# A nanobody against an Actinomycetes S24/S26 peptidase domain

The surface this nanobody covers is a largely hydrophobic patch of β-strand, flanked by the target's N-terminal segment and a loop near its C-terminus. The target is a peptidase S24/S26A/S26B/S26C domain-containing protein from an Actinomycetes bacterium. All structures and binding changes here come from computation on modelled interfaces, and none is measured.

Target sequence: MTALTTIQIIGPSMEPCLRNNDVWVAKPGKVAHPGQIIVFREPGRPELLSVKRIDRATTDGWWVVADNPVGAIDSEQFGAVPFDAVVARLLFRIRPLFRRS

Starting nanobody: QVQLVESGGGLVQPGGSLRLSCAASGFTFSDHYMNWYRQVPGQGLEWVTSIDTDGDTVYADSVKGRFTVSRDNPKSTVSLQMNSLKPEDTGVYYCMALDEDDYDYPHWGQGTQVTVSS

Numbering runs sequentially along each chain, without an antibody scheme. At the start, the binder's Tyr33, Asn35, Ser50, Leu98 and Tyr103 gather around target Phe92. CDR2 lies along target Leu4 and offers Asp52, Asp54 and Asp56 to target Lys27, while framework residues cover target Thr6, Ile94 and Leu97. Each trial makes one or more swaps in the working design, the best so far, and is compared with it.

## CDR3 at target Phe92

In trial 1, the Leu98Val variant shows reduced predicted binding. The binder's Leu98 rests against the ring of target Phe92, whereas valine makes no lasting contact with the target. Valine is just as nonpolar in character but a carbon shorter, so the likely problem is reach. Leu98 stays.

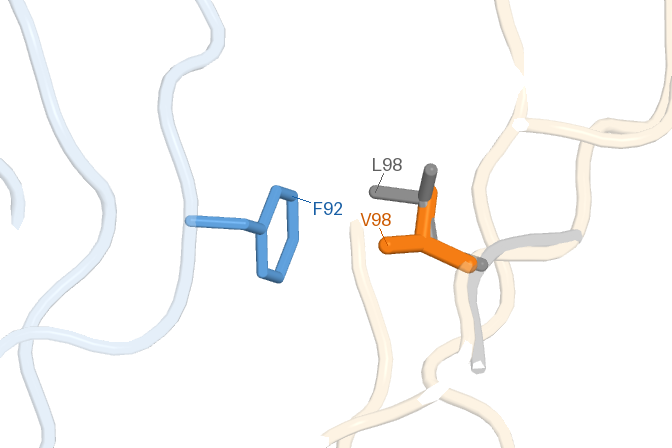
Leu98Val beside target Phe92, with the old side chain in gray, the new one in orange and target residues in blue. These views use one predicted model apiece and draw its polar contacts as dashes; a bond that most other predictions lack is treated as absent in the text.

## CDR2 and CDR1, from the target's N-terminus to Phe92

Trial 2 is Asp56Trp, and its predicted effect is better engagement of the target. The aspartate touches target Thr2 and Leu4 and forms a salt bridge with Lys27. Tryptophan gives up that bridge but lies across Thr2, Ala3, Leu4, Lys27 and Pro28. A broad indole suits proline and the aliphatic stem of lysine, and with binder Asp52 and Asp54 already serving the lysine's charge, the extra packing is plausibly worth more than the lost ion pair. Trp56 enters the working design.

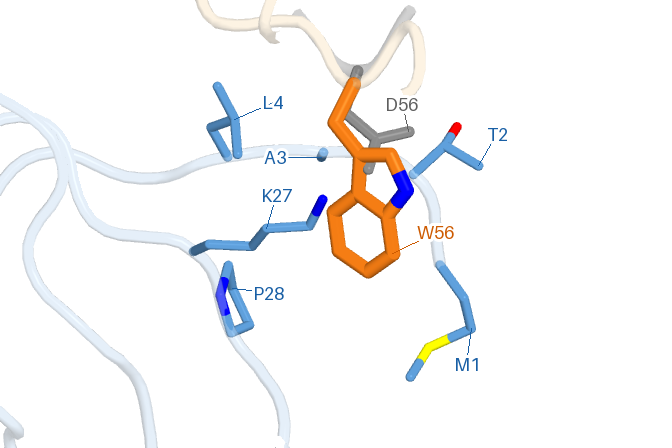
Asp56Trp with the target's Met1 to Leu4, Lys27 and Pro28.

For Tyr33Phe + Trp56Phe, trial 3, binding is expected to deteriorate sharply. Phe33 keeps the tyrosine's contacts with target Leu91 and Phe92. Phe56 touches target Met1, Thr2, Leu4 and Lys27, but no longer Ala3 or Pro28. These modest changes hardly explain so large a drop, and I cannot divide it between the missing hydroxyl and the smaller ring. Neither swap is kept.

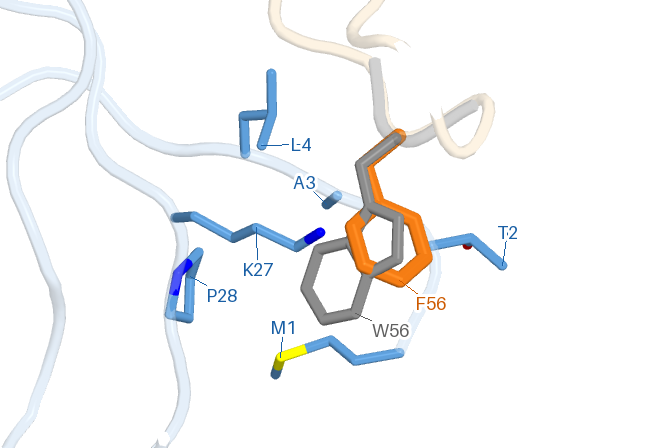
The Trp56Phe swap with target Met1 to Leu4, Lys27 and Pro28.

Once Trp56Gly is introduced in trial 4, the modelled interaction weakens. Glycine only grazes target Thr2 and Leu4, and the contacts with Ala3, Lys27 and Pro28 disappear. This supports the idea that the indole itself contributes, so Trp56 remains.

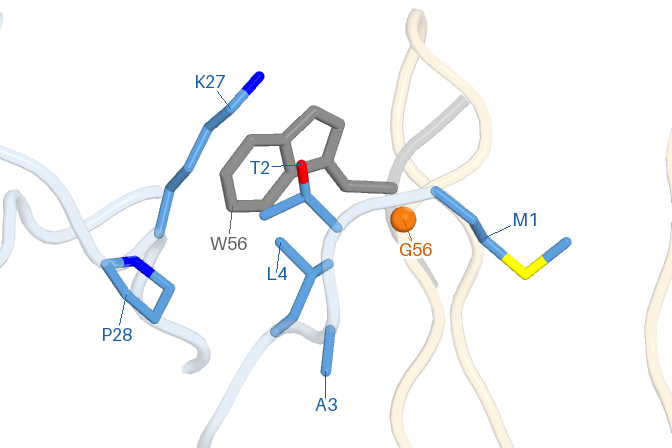
Trp56Gly with target Thr2, Ala3, Leu4, Lys27 and Pro28.

The Ser50Tyr variant of trial 5 shows greatly reduced predicted binding. The binder's Ser50 sits directly against target Phe92, and with tyrosine there the complex has no reliable modelled arrangement. An aromatic partner for phenylalanine sounds attractive, but my inference is that a space suited to serine cannot take a ring. The serine is retained.

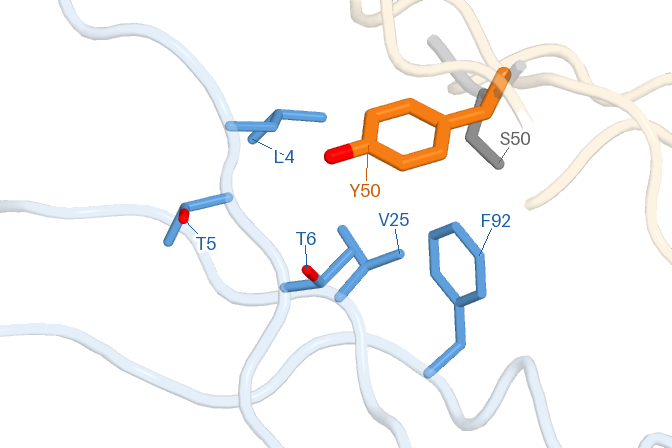
Ser50Tyr among target Leu4, Thr5, Thr6, Val25 and Phe92.

In trial 6, the computed effect of Asp54Gln is poorer engagement than in the working design. The salt bridge to target Lys27 becomes a hydrogen bond from a neutral amide. Since glutamine still reaches the lysine, the loss of negative charge is the likely cost, and the swap is dropped.

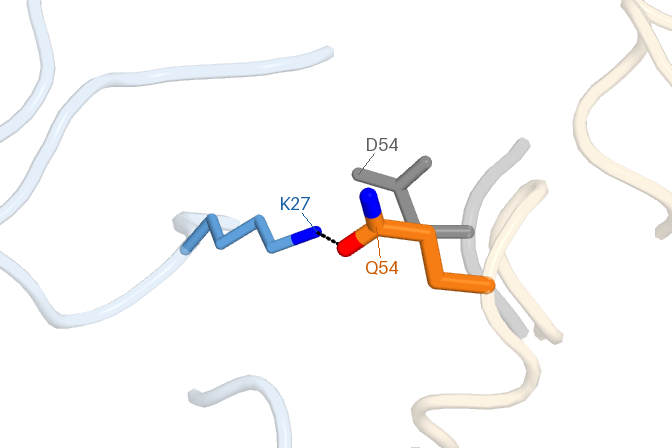
Asp54Gln next to target Lys27.

For Tyr33Pro in trial 7, predicted binding deteriorates steeply. Proline still meets target Phe92 but loses Leu91, and the effects spread: binder Asp52 leaves target Leu4, while binder Leu98 and Tyr103 leave Phe92. Elsewhere, binder Tyr37 gains a hydrogen bond to the backbone of target Ile94, Asp104 pairs with target Arg93, and Pro106 meets target Phe98. It looks as though the binder shifts toward the C-terminal loop, gaining less than it gives up. Tyr33 stays.

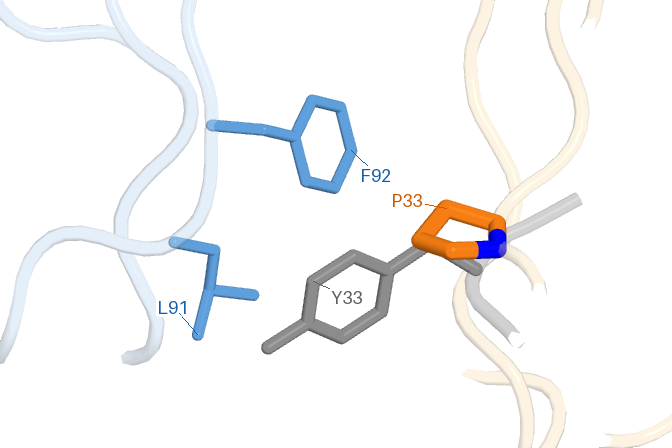
Tyr33Pro beside target Leu91 and Phe92.

Once trial 8 introduces Trp56Val + Val58His, the predicted interaction weakens greatly. The variant cannot be placed with confidence, so I can only reason from the old contacts. It removes the indole and puts a larger, polar ring where binder Val58 nestles against target Leu4, Thr5 and Val25. Either could hurt, and both are discarded.

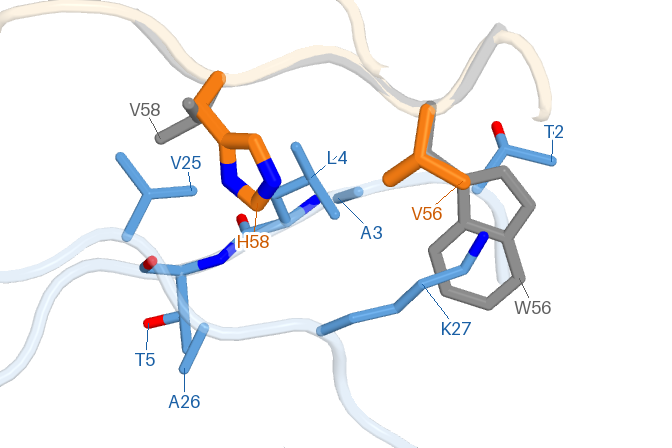
Trp56Val + Val58His, laid onto the earlier design's pose, with target Thr2 to Thr5 and Val25 to Lys27.

Trial 9's variant, Ser50Ile + Thr57Val + Leu98Glu, shows much lower predicted binding, and no dependable pose emerges. Binder Ser50 and Leu98 both border target Phe92, so the swaps bring bulk and a charge to that ring. Binder Thr57 hydrogen-bonds to target Thr2 and Leu4 from backbone to backbone, which valine could in principle also do. Crowding or charge burial seems the likelier cause, but no swap is isolated and none is kept.

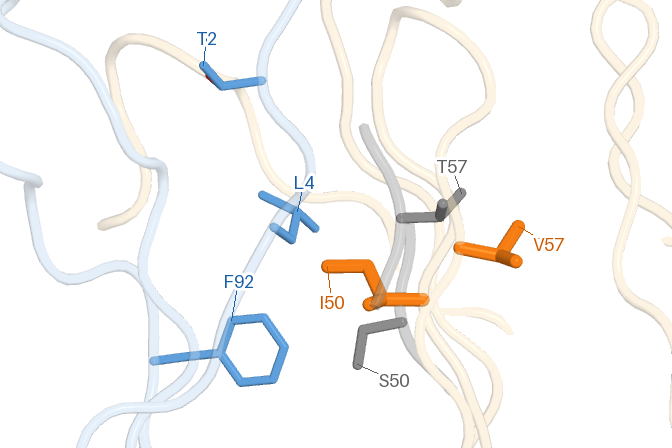
Ser50Ile and Thr57Val with target Thr2, Leu4 and Phe92.

## CDR3 near target Trp24 and Leu91

In trial 10, Asp101Tyr + Tyr103Pro is predicted to improve engagement. In the working design, binder Tyr103 touches target Trp24, Leu91 and Phe92 and hydrogen-bonds to the Leu91 backbone. Pro103 holds none of these, and position 101 has no steady contact as either aspartate or tyrosine. The contacts therefore do not explain the gain. Proline may favor a useful loop shape, or removing a charge may help, but that is conjecture. Both swaps are carried forward.

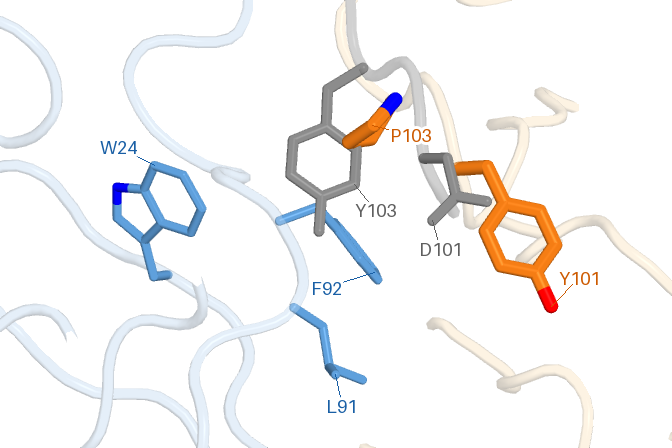
Asp101Tyr + Tyr103Pro near target Trp24, Leu91 and Phe92.

## Around target Leu4 and Lys27

For Tyr33Arg + Asp52Glu + Thr57Asn, trial 11, binding is expected to fall a long way. The model finds no trustworthy placement. Arginine brings a charge to where binder Tyr33 covers target Leu91 and Phe92, and glutamate lengthens a side chain that fits against target Leu4 while pairing with Lys27. Asparagine may also disturb the backbone pairing at binder position 57. The causes cannot be separated, and the working design stands.

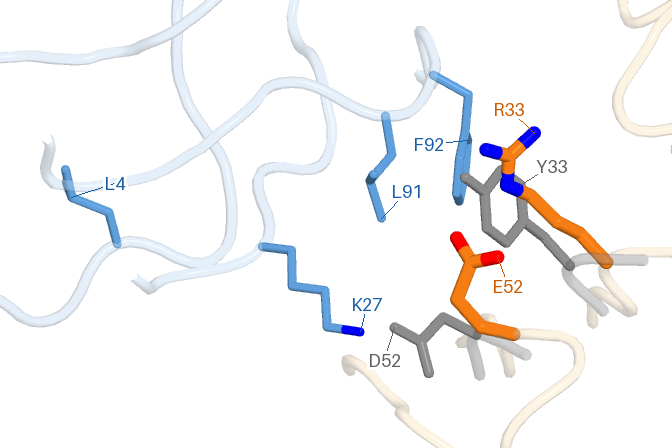
Tyr33Arg and Asp52Glu with target Leu4, Lys27, Leu91 and Phe92.

Once Ser50Tyr + Trp56Gln + Val58Tyr is introduced in trial 12, the computed interaction weakens severely, again without a credible pose. Ser50Tyr alone had that effect in trial 5, so it may be enough here. We learn little about replacing the indole with an amide, or about putting a ring against target Leu4, Thr5 and Val25. All are set aside.

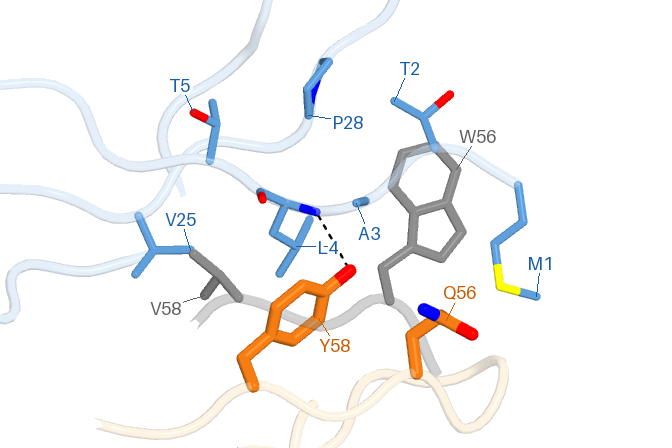
Trp56Gln and Val58Tyr with target Met1 to Thr5, Val25 and Pro28.

The Trp56Leu variant in trial 13 shows reduced predicted binding. Leucine keeps target Thr2 and Leu4 but loses Ala3, Lys27 and Pro28. Hydrophobicity alone is apparently insufficient without the span of the indole, so tryptophan stays.

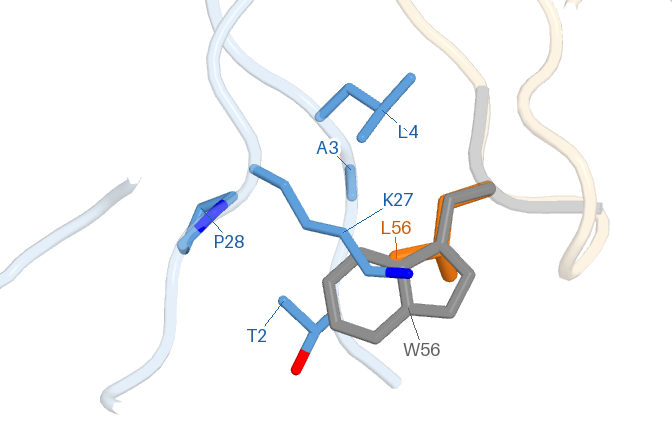
Trp56Leu with target Thr2 to Leu4, Lys27 and Pro28.

## Both sides of the patch: CDR2 and CDR3

Trial 14 combines Asp54Glu + Glu100Asp + Pro106Gly, and the predicted effect is improved engagement. Glu54 preserves the salt bridge to target Lys27. It has about the length of the glutamine in trial 6, which again points to charge as what matters there. Asp100 just brushes target Phe92, where Glu100 had no steady contact, and position 106 has none before or after.

The larger change is at binder Tyr101, which now lies against target Cys17 and Trp24 and makes a backbone hydrogen bond with the main chain of Arg93. Perhaps the altered CDR3 can settle closer, though no single swap can be credited. All three join the working design.

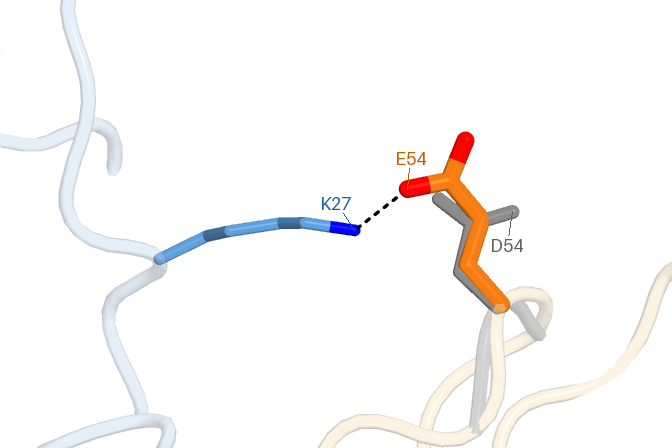
The Asp54Glu swap beside target Lys27.

For Asn35Phe + Asp52Gly + Asp104Phe, trial 15, predicted binding deteriorates drastically, and the pose becomes uncertain. Binder Asn35 only skims target Phe92, yet may have no room to grow. Gly52 cannot supply the aspartate's contacts with target Leu4 and Lys27, and a phenyl ring cannot replace any side-chain role in Asp104's hydrogen bond to the backbone of target Arg99. Any of these could contribute, and none is adopted.

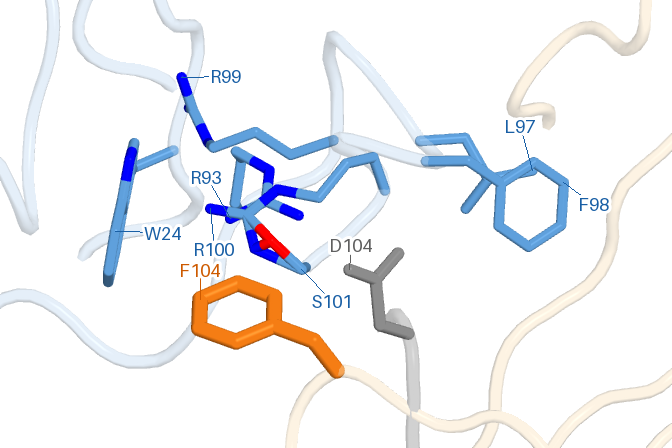
Asp104Phe, laid onto the earlier design's pose, with target Trp24, Arg93 and Leu97 to Ser101.

Once Trp56Met is introduced in trial 16, the modelled interaction weakens. Here the tryptophan covers target Met1, Thr2, Leu4, Lys27 and Pro28. Methionine follows Met1 through Leu4 but leaves Lys27 and Pro28, and binder Thr57 loses its backbone hydrogen bond to target Thr2. The indole may thus both bridge two target segments and steady the N-terminus. Trp56 is kept.

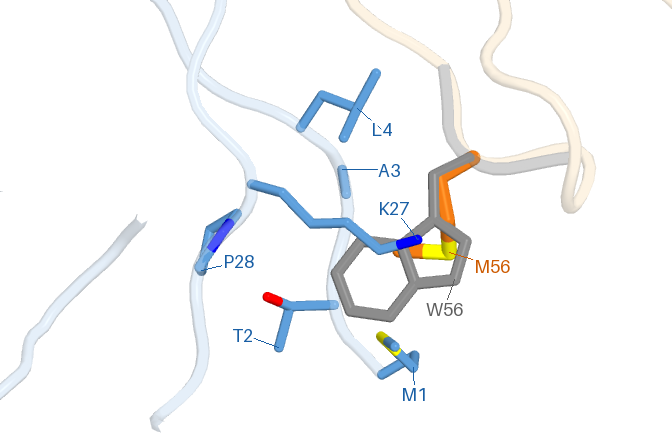
Trp56Met with target Met1 to Leu4, Lys27 and Pro28.

## The whole interface

The best design is that of trial 14, carrying Asp54Glu + Asp56Trp + Glu100Asp + Asp101Tyr + Tyr103Pro + Pro106Gly. Its predicted binding is far better than the starting nanobody's, and its interface is modelled with confidence.

Final nanobody: QVQLVESGGGLVQPGGSLRLSCAASGFTFSDHYMNWYRQVPGQGLEWVTSIDTEGWTVYADSVKGRFTVSRDNPKSTVSLQMNSLKPEDTGVYYCMALDDYDPDYGHWGQGTQVTVSS

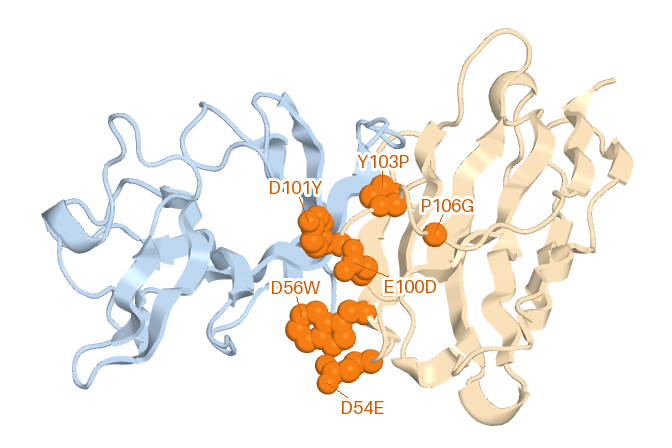
The final complex, with the target pale blue, the binder pale orange and side chains that differ from the start as orange spheres.

Around target Phe92, the predictions favor tyrosine at binder position 33, a small residue at 50 and leucine's reach at 98. In CDR2 they favor tryptophan at 56, spanning the target's N-terminus and Pro28, and an acid at 54 for target Lys27. Binder Asp52, Thr57 and Val58 complete this edge with a salt bridge, backbone pairing and compact packing, though they were changed only in combinations.

In the favored CDR3, Tyr101 meets target Cys17, Trp24 and Phe92, Asp102 pairs with target Arg93, Pro103 rests on target Arg93 and Leu97, and Asp104 bonds to the target's Arg99 backbone. Framework Tyr37, Leu45, Trp47 and Trp108, never varied, together cover target Thr6, Ile94, Leu97 and Phe98.

The predictions argue against proline at binder position 33, a bulky ring at 50, a neutral amide at 54, a shorter side chain at 98, and anything smaller than tryptophan at 56.